# Mutations in a nanobody against a Delftia protein

The target is a nitrile hydratase beta subunit domain-containing protein from Delftia.

Target sequence: MPAMPIDPTHPKHTVHQRVVAGFAGHWKAHGDKYPQRFRLPPEELYHLDHVMHKGEHPGTMWGVPLDADPNTRGEMIAIDGTVVSIAPADPAPAA

Starting nanobody, numbered sequentially along the chain: QVQLQESGGGLVQAGGSLRLSCAASGSGSSIDAMGWYRQAPGKQREFVAISRNSTNREAGSVKGRFTISRDNAKNTVYLQMNSLEPEDTAVYYCNVLGELQFYWGQGTQVTVSA

In silico complex, binder last:
Amino acid sequence: MPAMPIDPTHPKHTVHQRVVAGFAGHWKAHGDKYPQRFRLPPEELYHLDHVMHKGEHPGTMWGVPLDADPNTRGEMIAIDGTVVSIAPADPAPAA
Amino acid sequence: QVQLQESGGGLVQAGGSLRLSCAASGSGSSIDAMGWYRQAPGKQREFVAISRNSTNREAGSVKGRFTISRDNAKNTVYLQMNSLEPEDTAVYYCNVLGELQFYWGQGTQVTVSA
């Protein structure tokens, strides 16, 4: 009955931080403007919407669409159409 | 852990004003952005306004009537709502970003009567 150990590097546990970092980078690069959308793996979008947002704003964050895309590891589409990666980092090597 | 306390909702006649407040408190977390959403009966929750650093953004449907402001010393965000219309009737939710984690308030009801 012990819970399985949480892997903090698992993409569903990093997706929130990666999306927010995307906003922050976009604000810095584009005068505090907002990106067009994010594209996320479906399991990450589900986790973000239903676990972190508690299902209150499915498919958006601060008015910006969050689209499911099974063929990406995570992308932000900037206001100028540039595609910026927000993929999770590779796992750290074992010590 | 951040705790949010909203206040300032209530019943008001069309053309009136209300000021919503949301105070964030907790274990000394740094607060990055603070904002407001609303949800009218039968509708999805929608963005109203956000304040980050010196940059504020209001949704187009409320721009010119609603103004967001923030007191960083108190970790408190305000929504000044003027020229209220019956269409502004909704539960208004505080939304706060601290250290890359979102927090939601429990909501405060705003009802605008004709």

All structures and effects described here are computational predictions, and none has been checked by experiment.

1. What happens when the binder's CDR3 takes the mutation L100Y? Affinity is expected to stay about the same, so the starting design remains the parent. L100 rests against target V20, whereas Y100 lies against target Q17 and hydrogen bonds through its backbone to target H16. Binder W104 also gains a hydrogen bond to the backbone of target M52. The new contacts may simply offset the lost hydrophobic one.

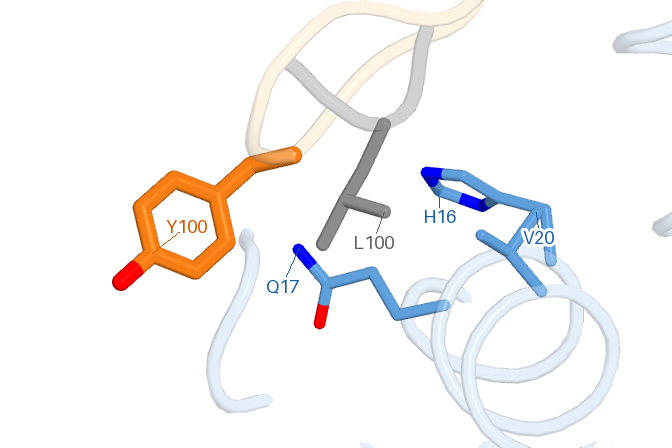
L100Y is shown with the old side chain in gray, the new one in orange, and target H16, Q17 and V20 in blue. In every panel, a dashed line is a polar contact in that particular model; the discussion ignores those that don't recur across predictions.

2. How does F102M, also in CDR3, fare? It is expected to enhance affinity greatly, and this variant becomes the parent. M102 keeps the ring's contacts with target H16 and W62 but gives up V20 and M61. Elsewhere, binder A33 meets target W27, binder R52 meets target D32, and the backbone of binder T55 hydrogen bonds to target Y34. A slimmer, flexible side chain may let the other loops settle closer.

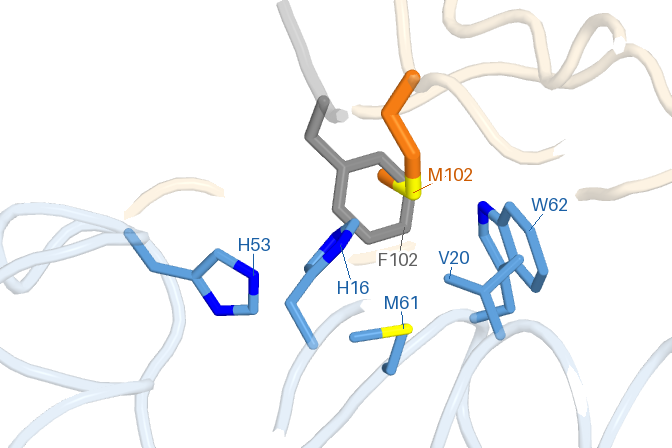
F102M is shown with target H16, V20, M61 and W62.

3. What does methionine do two positions earlier, in L100M? This mutation is expected to reduce affinity and is not kept. M100 touches target A21 as well as V20, but binder T55 loses its hydrogen bond to target Y34. The local gain may come at the cost of fit in another loop.

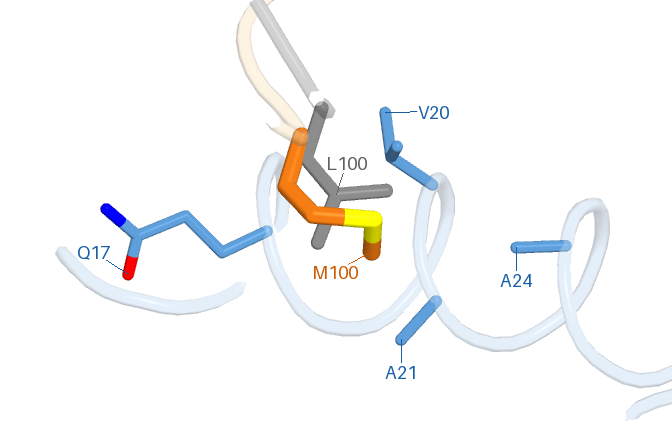
L100M is shown near target Q17, V20, A21 and A24.

4. What if L100M comes with A33L in CDR1 and R57L in CDR2? Together they are expected to reduce affinity sharply, and the parent stands. In the parent, binder A33, R57 and L100 contact target W27, Y34 and V20, respectively. The variant cannot be placed reliably on the target, and this result alone does not single out any mutation.

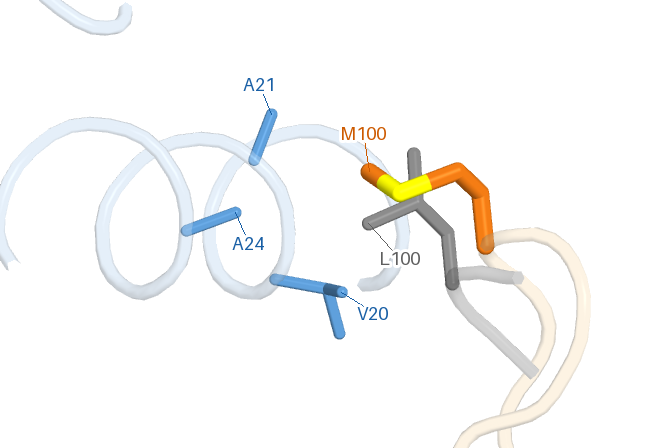
The L100M part of this variant appears with target V20, A21 and A24.

5. How does R57L behave alone? It too is expected to reduce affinity sharply and is dropped. Binder R57 lies against target Y34 and hydrogen bonds to the backbone of target W62 and G63. No dependable complex emerges with leucine, whose side chain cannot donate those bonds. This mutation could therefore account for the previous result by itself.

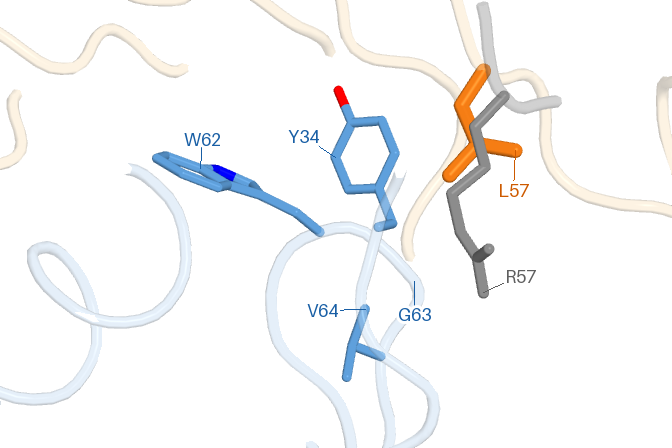
R57L is shown with target Y34, W62, G63 and V64.

6. What follows from shortening a CDR2 side chain with I50V? The change is expected to reduce affinity, so the parent keeps I50. Both residues touch target Y34 and W62. With valine, binder A33 also reaches W62, but the hydrogen bond from binder T55 to target Y34 disappears, suggesting that the loops shift around the smaller side chain.

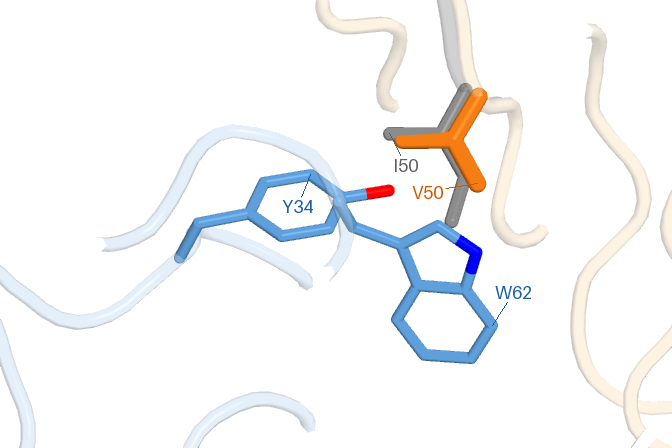
I50V is shown beside target Y34 and W62.

7. And if the same position takes a charge, with I50E? Glutamate is expected to reduce affinity greatly and is not adopted. The variant's placement is uncertain, but a likely cause is the cost of burying a carboxylate where isoleucine meets the aromatic rings of target Y34 and W62.

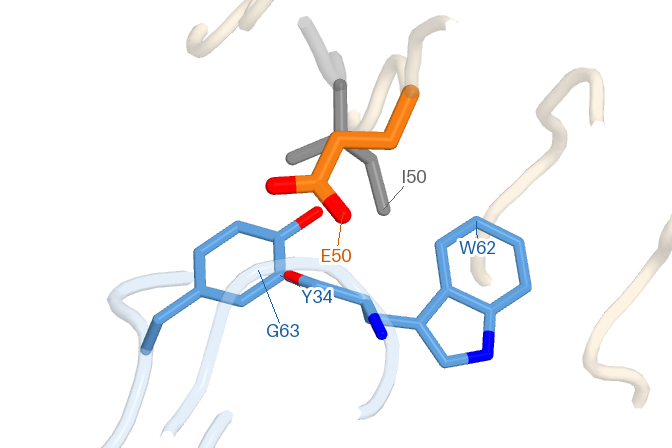
I50E appears with target Y34, W62 and G63.

8. What comes of changing all three CDRs with A33I, R57W and L100P? The set is expected to reduce affinity severely, leaving the parent in place. No reliable structure shows what becomes of the contacts with target W27, Y34 and V20. Tryptophan probably cannot reproduce the hydrogen bonds of binder R57, and proline may distort CDR3, but the effects cannot be separated.

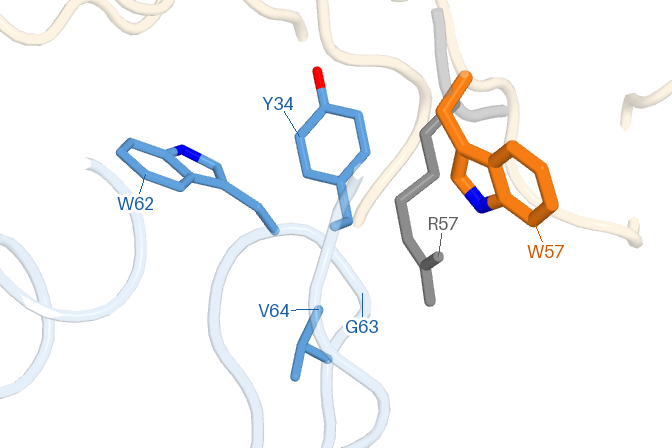
R57W is shown with target Y34, W62, G63 and V64, with the variant overlaid on the parent's pose.

9. How does the binder respond to N53Y in CDR2? A large reduction in affinity is expected, and N53 stays. The asparagine touches target D32 and hydrogen bonds to it, while the tyrosine variant has no well-defined binding mode. The ring may be too bulky to preserve this short polar contact.

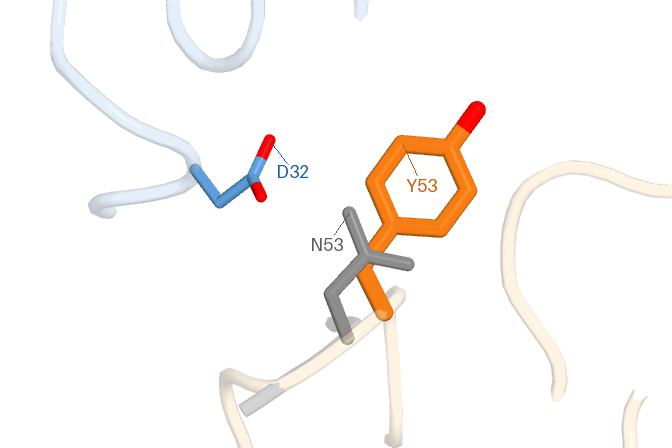
N53Y is shown next to target D32.

10. What is the effect of N56K, farther along CDR2? Lysine is expected to reduce affinity and is not carried forward. Neither residue contacts the target consistently, but neighboring binder T55 trades its hydrogen bond with target Y34 for one to the backbone of target D32. The effect seems indirect, perhaps acting through loop shape.

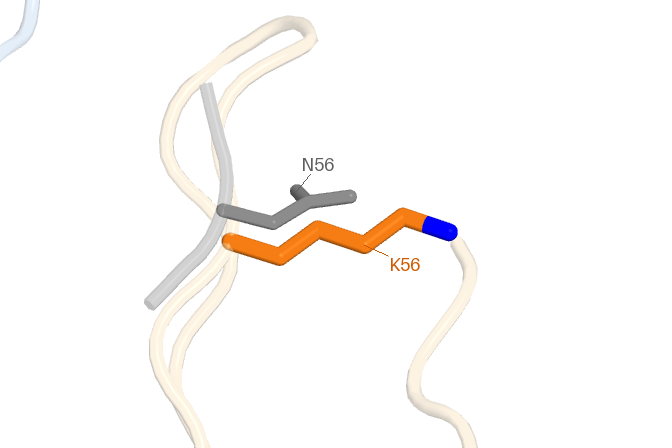
N56K is shown with no target residue close enough to draw.

11. What does swapping one isomer for another do in I50L? It is expected to reduce affinity greatly, so the parent is unchanged. Leucine still touches target Y34 and W62, yet binder T55 loses its bond to Y34 and binder M102 loses contact with target H16. Moving the side chain's branch point may alter how the whole binder sits.

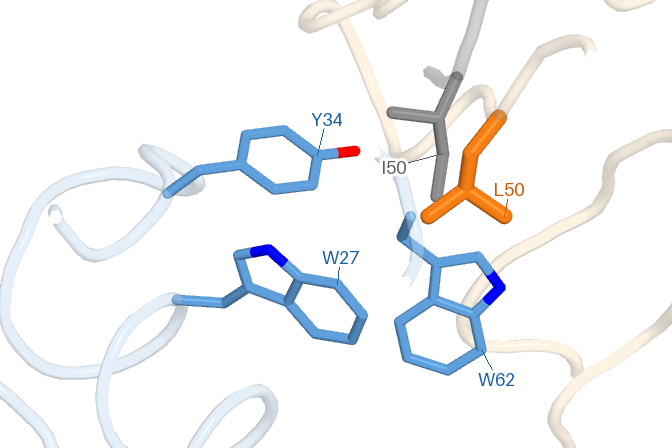
I50L appears with target W27, Y34 and W62.

12. How do R52E and R57L in CDR2 fare with N95G in CDR3? This variant is expected to reduce affinity sharply and is discarded. In the parent, binder R52 forms a salt bridge with target D32, and binder N95 hydrogen bonds to target W62. The new contacts cannot be predicted reliably. Glutamate could repel D32 and glycine has no side chain to bond with, but R57L alone already gives a large predicted loss.

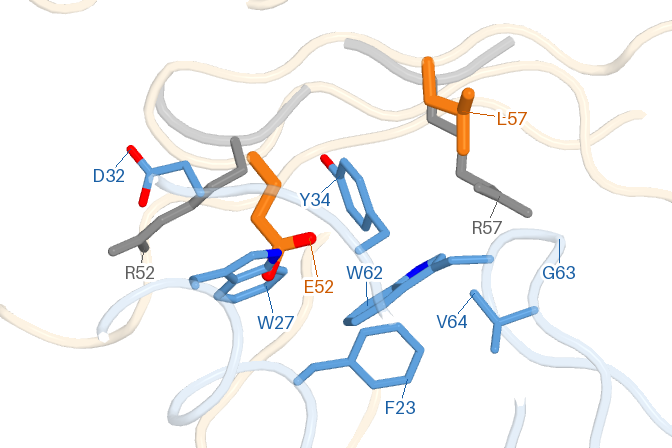
R57L and R52E are overlaid on the parent's pose, near target W27, D32, Y34, W62 and G63.

13. What about binder D32Y in CDR1, together with N53K and R57Y? These mutations are expected to reduce affinity greatly, and none is kept. Binder D32 only grazes target W27, whereas binder N53 bonds to target D32 and binder R57 to the target backbone. Disrupting those bonds is a plausible cause, although the variant yields no trustworthy complex to confirm it.

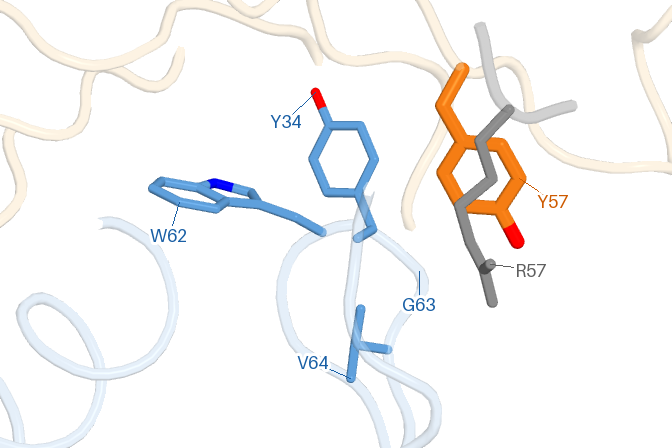
The R57Y part of this variant appears with target Y34, W62, G63 and V64.

14. How does an unbranched side chain do, in I50M? Methionine here is expected to reduce affinity steeply, and the parent stands. Contacts with target Y34 and W62 persist, and binder M102 gains target M61. However, binder A33 parts from target W27, while target D32 loses its packing against binder R52 and its hydrogen bond with binder N53. Hydrophobicity alone seems insufficient at position 50.

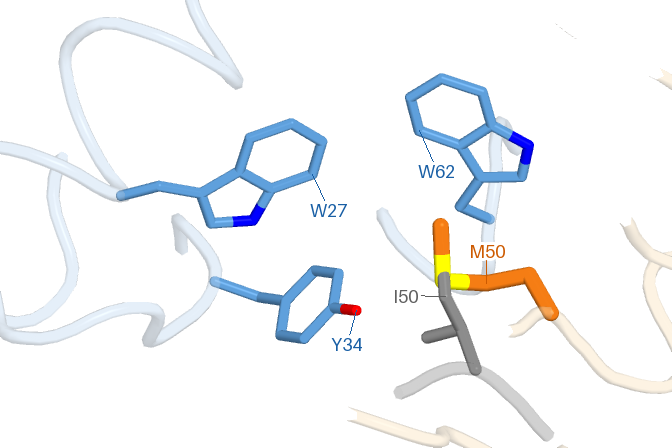
I50M is shown with target W27, Y34 and W62.

15. What happens when CDR2 receives a proline through N56P? The mutation is expected to enhance affinity, and the variant becomes the parent. N56 has no consistent target contact and P56 only brushes target Y34, so contacts do little to explain the gain. Proline may hold the backbone in a shape that suits neighboring binder T55 and R57.

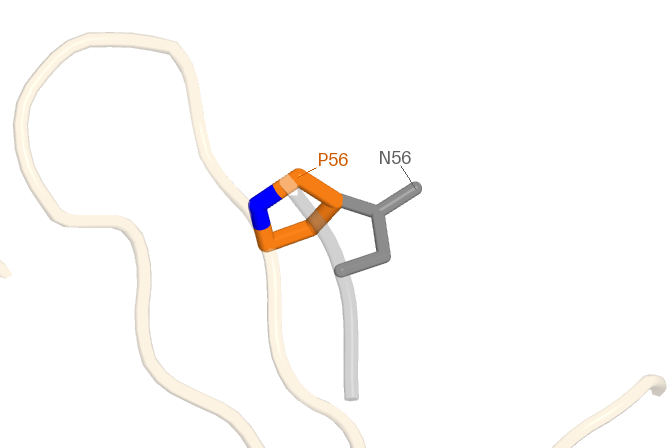
N56P is shown without target residues, as none is near enough to draw.

16. What do A33L, I50V and L100M do together on this parent? They are expected to enhance affinity, and all three are carried forward. L33 adds target W62 to its contact with W27, V50 keeps target Y34 and W62, and M100 adds target A21 to V20. In the framework, binder Y37 gains contact with target H57, and binder R45 gains packing and a backbone-to-backbone hydrogen bond with target E56. Binder N53 loses its packing against target D32.

Individually, I50V and L100M are each expected to reduce the earlier parent's affinity. The larger L33 may complement the smaller V50 around target W62, but A33L is never tried alone and P56 is now present, so no single mutation can take the credit.

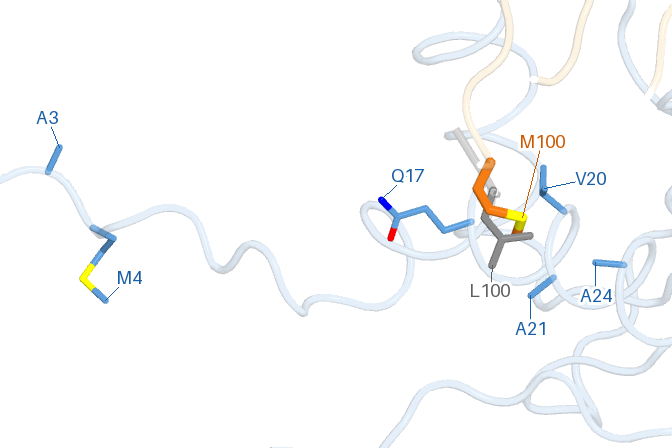
The L100M part of this variant appears with target Q17, V20, A21 and A24.

17. What results from putting a charge in CDR3 with M102E? Affinity is expected to remain essentially level, so the parent keeps M102. Glutamate retains the contacts with target H16 and W62, adds target H57, and hydrogen bonds to both histidines. Binder N53 also settles against target D32 again. The new bonds may just repay the cost of stripping water from the carboxylate.

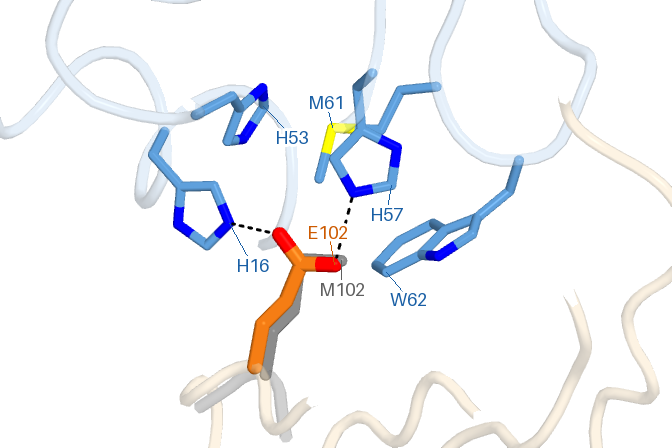
M102E is shown with target H16, H53, H57, M61 and W62.

The best design overall is variant 16, which carries A33L, I50V, N56P, L100M and F102M. Together these mutations are expected to enhance affinity greatly over the start, and the interface is predicted with confidence.

Final sequence: QVQLQESGGGLVQAGGSLRLSCAASGSGSSIDLMGWYRQAPGKQREFVAVSRNSTPREAGSVKGRFTISRDNAKNTVYLQMNSLEPEDTAVYYCNVLGEMQMYWGQGTQVTVSA

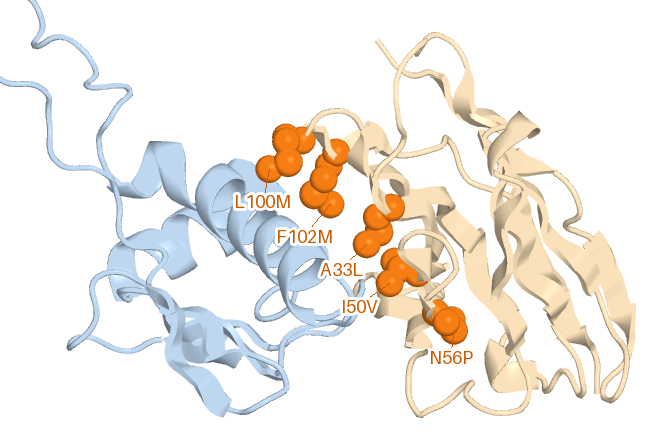
The final complex shows the target in pale blue and the binder in pale orange, with side chains that differ from the start as orange spheres.

The predictions favor a binder that fits closely around target W27, Y34 and especially W62. Binder L33, F47, V50 and L97 supply hydrophobic surface there, while binder Y37 and N95 hydrogen bond to W62. Position 50 does best with a beta-branched side chain: isoleucine, or valine in the company of the other final mutations. Leucine, methionine and glutamate are strongly disfavored there.

In CDR2, the predictions favor keeping R57 for its bonds to the backbone of target W62 and G63, and R52 and N53 as polar partners for target D32. Leucine at 57 and tyrosine at 53 are best avoided, and position 56 favors proline and disfavors lysine. The bond from binder T55 to target Y34 seems worth preserving, since several variants with lower predicted affinity lose it.

In CDR3, position 102 favors flexible methionine over phenylalanine and tolerates glutamate beside the target's histidines. Position 100 accepts leucine or tyrosine along the target helix bearing V20, with methionine favored only in combination. Framework R45 completes the predicted interface with a salt bridge to target E56, while binder Y37 and W104 rest against target H57.